The binder covers a surface built mostly of β-strands on a copper amine oxidase-like N-terminal domain-containing protein from Paenibacillus. This surface offers exposed backbone, nonpolar side chains and several acidic groups.

Target sequence: MMGLRSKVGMGLLAMTLLVPTMASAAEETTTDSSTTVVVNGTEFPAVKNMTITMWLGSMVMDINGERTVTMDVVPEIINQMTYVPLKYFADAIGAELTWSENGVYTTLTTDELTASFKHGDTVIMVNGAEVELGAYIGEKDGRTLVPIRALGSLLGWTIGYELDGTIYLTKAFK

Starting 64-residue minibinder: VIVFEDLDVRGKTIWEVVREIMRRIREEAGADSDVLSFDAESIRALKDHLRRRYPGLTDDPPPQ

Predicted starting complex, target first:
Amino acid sequence: MMGLRSKVGMGLLAMTLLVPTMASAAEETTTDSSTTVVVNGTEFPAVKNMTITMWLGSMVMDINGERTVTMDVVPEIINQMTYVPLKYFADAIGAELTWSENGVYTTLTTDELTASFKHGDTVIMVNGAEVELGAYIGEKDGRTLVPIRALGSLLGWTIGYELDGTIYLTKAFK
Amino acid sequence: VIVFEDLDVRGKTIWEVVREIMRRIREEAGADSDVLSFDAESIRALKDHLRRRYPGLTDDPPPQ
């Protein structure tokens, strides 16, 4: 044990002792090792993250401004919620998709969780527990469409939208 | 700090300029560059900045 931390962090240790995961409150959201980018005199922070961009009605998915993927189903609004093709989202984030023997259930597996669901579900299984999505697992043209805000958030992704139909999916590294 | 002052926007959409900036920040950052990018708020702010600075630029989806 490094006793020096006890001396230095006396005030911090009191906080630590009261909160089992307190570190998350002060630093978890931080884009920590950022670099300031200045464009025509205006500052924009660059951070270590992955950014996936999709567009309503477009077959194009962009990954970090470097790689473009052509999808065979487009993102769209269903019941006032943004839906994206599961296959391409899963591929972009490195998740594995598998199917049950009868083809009814889809299992999505990441380093952090396993989720199982079928078309029409509003409640899905995540790591053995039921989770309310608040939206249906959909389907179009043979592809599973997912409510990206609900599913992406469960997977630790932040979802942003623009009025022009642009969809951003971001997740910090390290 | 990475600075862009001489952007060549001729014949490009706003999104194309944003993508070029993202690519160039990784090139200029060196060893820490592999995952350097913008979050959604910064992309939105950058697009708004480019619209104001270069009013001839337009947003359009990538061609397919």

All structures and outcomes here are model predictions, and experiments might show something different.

The binder's first strand pairs with the target's backbone at T36, V38 and N40. Its first helix lies against the target's W55 and D62 to E66, a loop follows target residues A46 to N49, and its second helix spans the target's F44 and Y168. Every substitution is in the binder, and each mutant is compared with the reference, the best design so far.

The first mutant combines I43E, Y54H and Q64V. In the reference, I43 packs against the target's Y168, Y54 hydrogen-bonds to its N40, and Q64 touches its V60. The mutant ranks far lower, and the model cannot place it with confidence. Putting a charge against an aromatic ring may be costly, although the other substitutions could contribute.

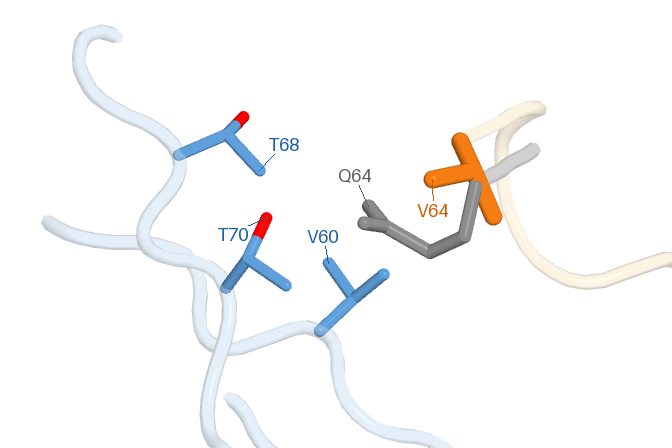
Q64V near target V60, T68 and T70, with the mutant laid onto the reference pose; the old side chain is gray, the new one orange and the target's residues blue. These views use one predicted model apiece and draw its polar contacts as dashes; some don't hold up in repeat predictions, and the text doesn't count them.

Next come I2L, L36I and F38W. I2 sits on the target's T35, loop residue L36 on its A46 and V47, and F38 among its V37, F44, P45 and A46. This mutant scores far below the reference. L2 keeps the strand pairing and W38 adds hydrogen bonds, but I36 loses target V47, and the binder's V35 shifts from target K48 and F173 to N49 and M50. The bulky tryptophan may be displacing the loop.

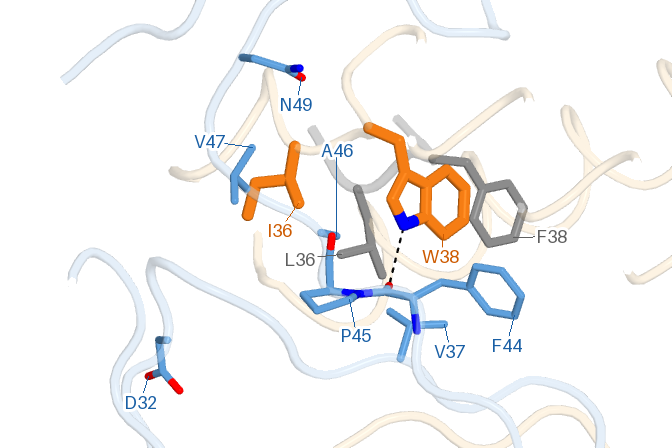
F38W and L36I with target residues including V37, F44, P45, A46 and V47.

F4M, E5Q and L36A alter the strand and loop together. F4 covers the target's V37 and V39, E5 grazes its N40, and L36 covers its A46 and V47. Binding is predicted to be weaker. M4 keeps the packing but loses a backbone hydrogen bond to target N40, Q5 makes no lasting contact, and A36 holds target V47 only through the backbone. Both strand pairing and loop packing appear to suffer.

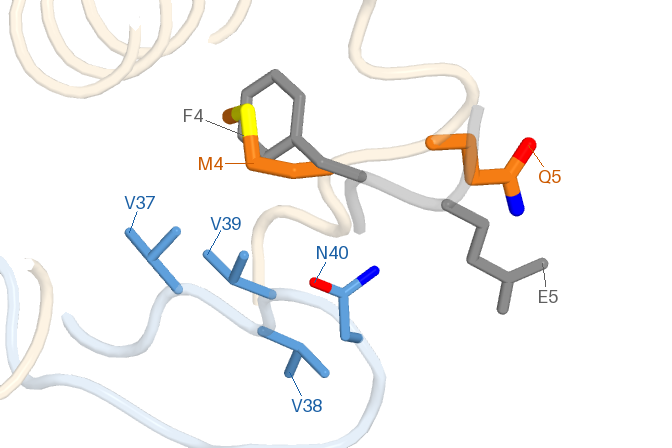
F4M and E5Q beside target V37, V38, V39 and N40.

L36V and I43V shorten the side chains resting on the target's A46 and V47 and on its Y168, respectively. The pair ranks worse. V43 still reaches the tyrosine, whereas V36 only brushes its partners, suggesting that valine is too short there. The binder's H49 also loses its hydrogen bond to target N40.

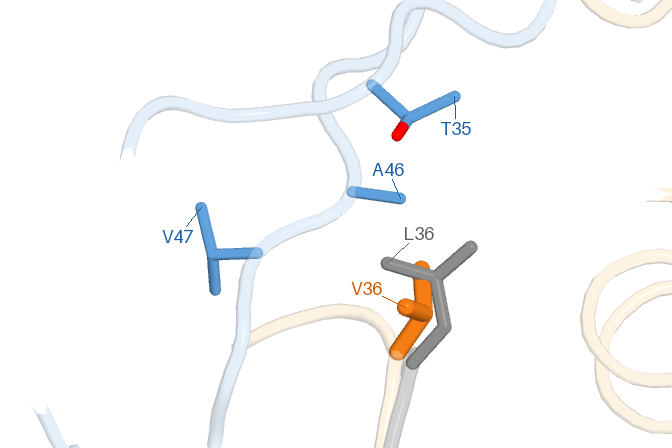
L36V near target T35, A46 and V47, with the reference laid onto the new pose.

In the second helix, L46A and R53K replace a leucine lying on the target's V39 and F44 and an arginine against its N40. The mutant is much less likely to bind, by the model, and has no reliable pose. Alanine probably leaves a gap over the nonpolar patch, though its effect cannot be separated from the lysine's.

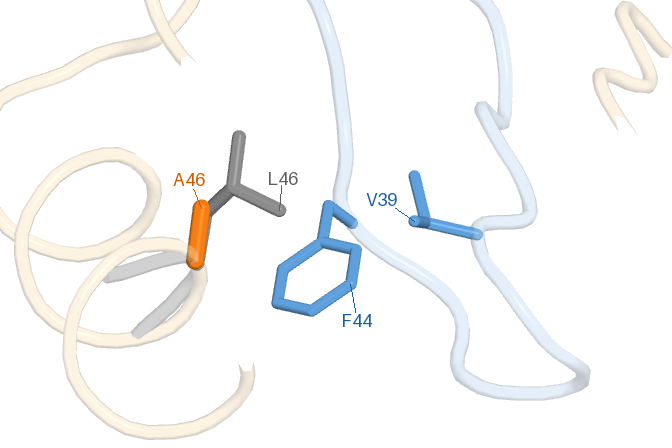
L46A near target V39 and F44, with the mutant laid onto the reference pose.

R26K is paired with D39H. R26, in the first helix, forms a salt bridge with the target's E66, packs on its N64 and hydrogen-bonds to that residue's backbone, while D39 skims its V47, N49 and T170. The result ranks lower. K26 keeps the salt bridge but lets go of target N64, and H39 remains peripheral. Arginine's broad guanidinium group may offer more than charge alone.

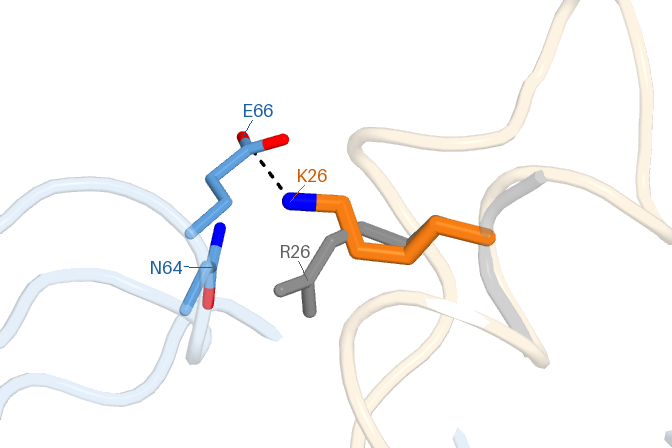
R26K beside target N64 and E66, with the reference laid onto the new pose.

L46V and K47N change neighbors in the second helix: L46 covers the target's V39 and F44, and K47 forms salt bridges with its E162 and D164. The mutant is predicted to bind more weakly. V46 no longer reaches target V39, and N47 gives up the salt bridges, touching target E162 and hydrogen-bonding to Y168 instead. A neutral amide is probably a poor replacement for a positive charge here.

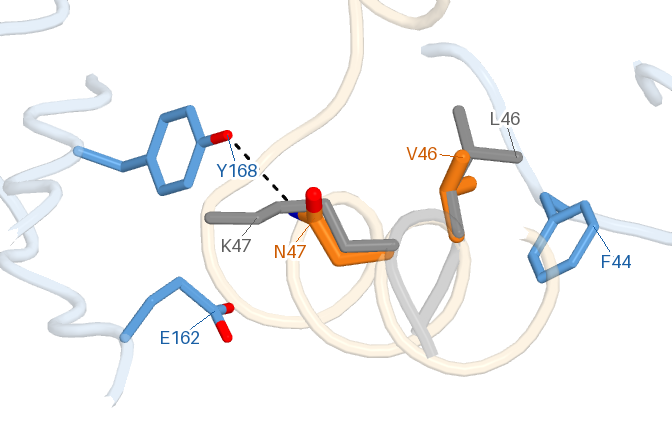
K47N and L46V with target F44, E162 and Y168, the reference laid onto the new pose.

V3I and L7Q affect residues that only graze the target's V38 and V39, respectively. This mutant scores below the reference. I3 stays marginal and Q7 has no steady partner. Elsewhere, the binder's F4 loses target V37 and its I21 moves from target V39 to V37, so the cost may come from rearranged packing.

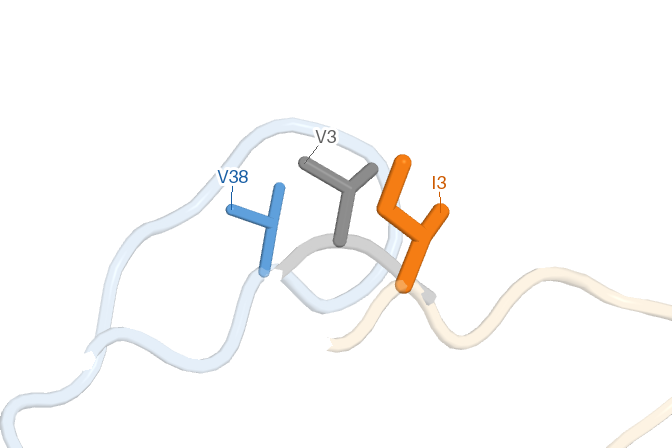
V3I beside target V38.

F4Y adds a hydroxyl to the ring on the target's V37 and V39, and P63I replaces a tail residue lightly touching its V60. The mutant ranks about level with the reference, which is retained. Y4 loses target V39 but preserves the strand pairing, and I63 has no stable contact. An aromatic ring with intact backbone bonds seems sufficient here.

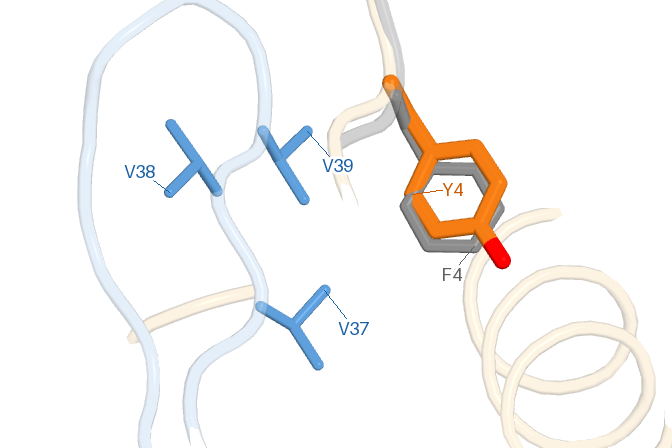
F4Y near target V37, V38 and V39, with the reference laid onto the new pose.

L36I now appears with F38L. L36 lies on the target's A46 and V47, and F38 on its V37, F44, P45 and A46. The mutant ranks higher and becomes the reference. Both new side chains pack on target A46, and L38 keeps a backbone hydrogen bond to target T51. The binder's D34 gains a salt bridge with target K48, and its V1 a backbone hydrogen bond to target T35. A smaller residue 38 may let the loop settle differently. Since L36I also occurred with I2L and F38W, its own contribution is uncertain.

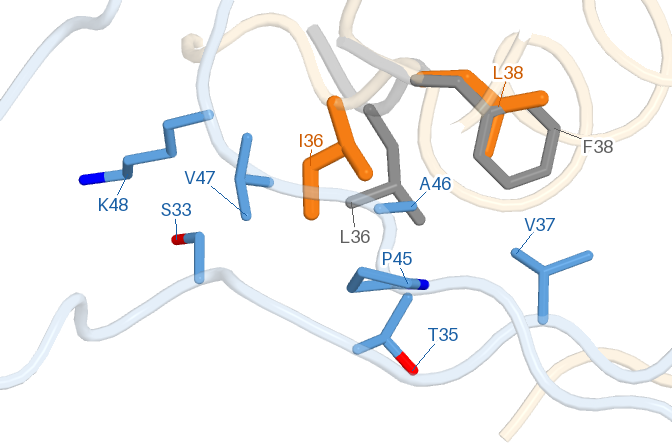
F38L and L36I with target residues including V37, P45, A46, V47 and K48.

On this background come I25V, V35D and S42A. I25 touches the target's V37, V35 packs and pairs backbones with its N49, and S42 hydrogen-bonds to the backbone of its P45. Predicted binding is tighter, and all three substitutions are carried forward. V25 keeps its contact, D35 keeps the backbone pairing and reaches target F173, and A42 merely brushes target F44 and P45. The binder's D34 loses its salt bridge. Alanine may stabilize the helix, but the contacts give no clear explanation.

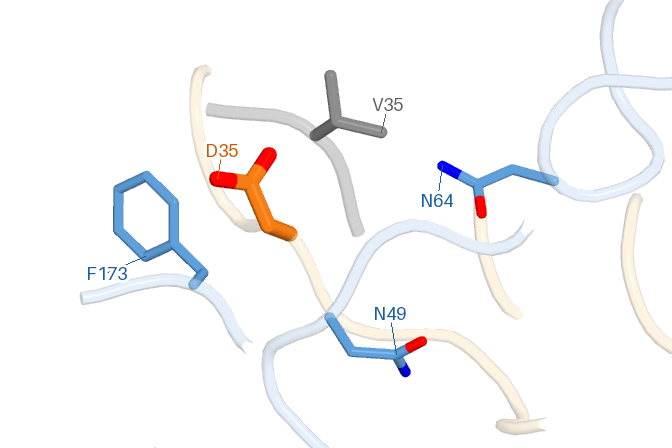
V35D near target N49, N64 and F173.

E27A and D32H remove negative charges from first-helix positions with no steady target contact. The mutant scores above the reference and replaces it. Neither new residue engages the target, so contacts do not explain the gain; reduced repulsion from the target's acidic groups is one possibility.

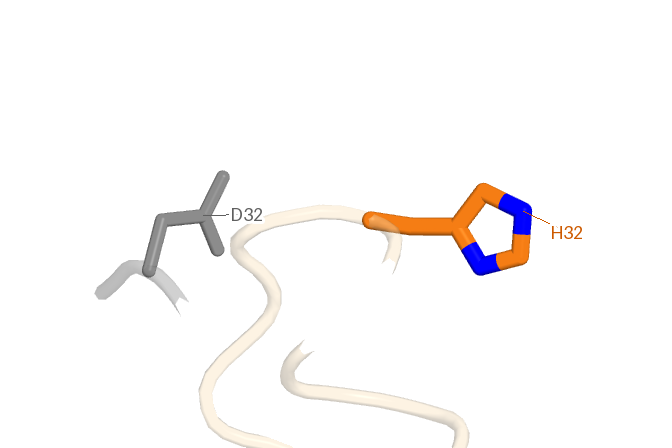
D32H, with the reference laid onto the new pose and no target residue close enough to draw.

I2M is then combined with R26K. I2 pairs with the backbone of the target's T36 and V38, while R26 packs on its N64 and forms a salt bridge with its E66. The mutant is less likely to bind, by the model. Both new residues preserve these contacts, although the binder's I36 loses target S34. The cause is unclear, but lysine at 26 again accompanies a decline.

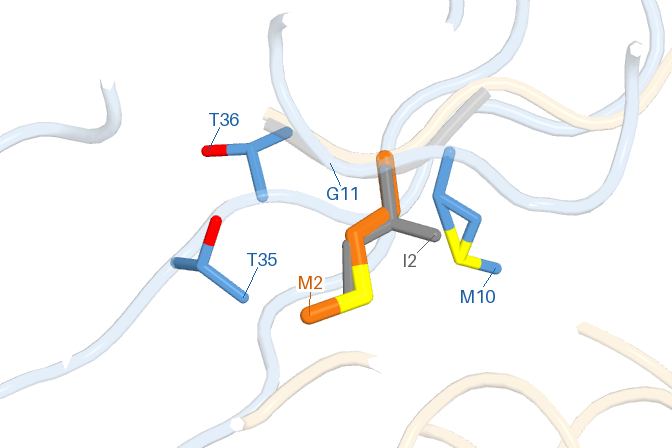
I2M near target M10, G11, T35 and T36, with the reference laid onto the new pose.

Another mutant carries V3L, R19E and I36S. V3 grazes the target's V38, R19 forms a salt bridge with its D62 and a hydrogen bond with its T68, and I36 now nestles among its S33, S34, A46, V47 and K48. The mutant ranks far worse, with no dependable pose. Glutamate would repel target D62, and serine would remove much of the loop's packing; either could be responsible.

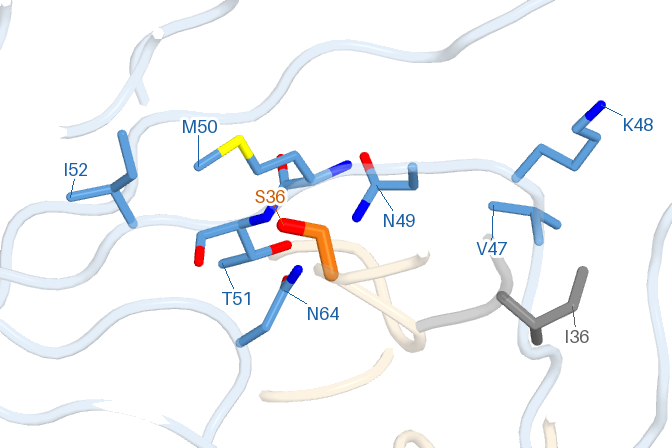
I36S near target residues including V47, K48 and N49, with the mutant laid onto the reference pose.

R26M, I43L and L50I involve both helices. R26 lies on the target's N64 and pairs with its E66, I43 packs on its T51 and Y168, and L50 just reaches its V39. Binding is predicted to be much weaker. M26 keeps the packing without the salt bridge, L43 loses target T51, and I50 stays marginal. The binder's L38, R44 and H49 also lose contacts, suggesting that the disturbance spreads beyond the missing charge.

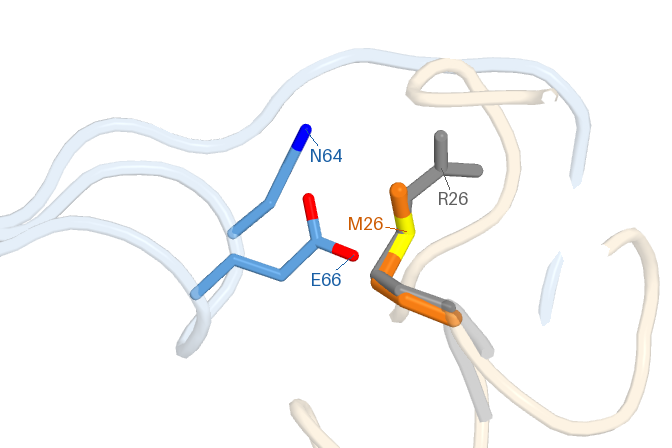
R26M beside target N64 and E66.

I2V, K47L and D59M replace a strand residue paired with the target's T36 and V38, the lysine bridging its E162 and D164, and an aspartate uncomfortably near that same D164. The mutant scores far below the reference and cannot be confidently positioned. Any relief from removing like charges is apparently outweighed, perhaps by the loss of the lysine's salt bridges.

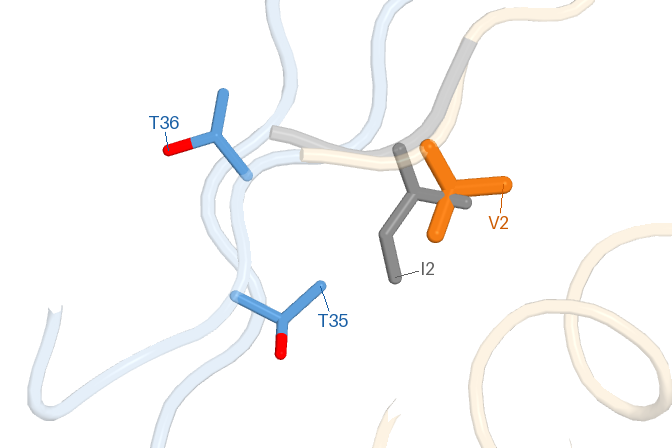
I2V near target T35 and T36.

The best design overall carries I25V, E27A, D32H, V35D, L36I, F38L and S42A. It ranks far higher than the starting design, and its predicted interface is confident.

Final sequence: VIVFEDLDVRGKTIWEVVREIMRRVRAEAGAHSDDISLDAEAIRALKDHLRRRYPGLTDDPPPQ

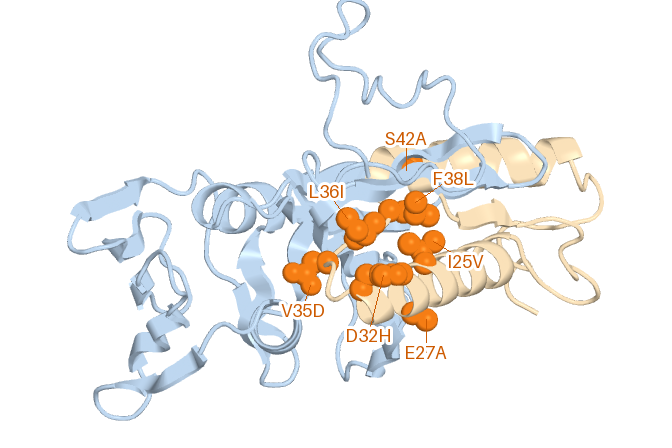
The final complex, with the target pale blue, the binder pale orange and the side chains that differ from the start as orange spheres.

The predictions favor a binder whose residues 2 and 4 pair with the target's backbone at T36, V38 and N40, with an aromatic ring at 4. They favor nonpolar cover elsewhere: isoleucine at 36 together with leucine at 38 around target A46, isoleucine at 43 on target T51 and Y168, and leucine at 46 on target V39 and F44. The binder's W15 on target W55 and H49 near target N40 also belong to the interface, but were never varied.

The target's acidic groups appear to call for positive partners: binder R19 for D62, R26 for E66, and K47 for E162 and D164. Because substitutions always came in groups, these preferences remain inferences. The predictions argue against removing or reversing those charges, shortening residues 36 or 46, and placing tryptophan at 38 or glutamate at 43.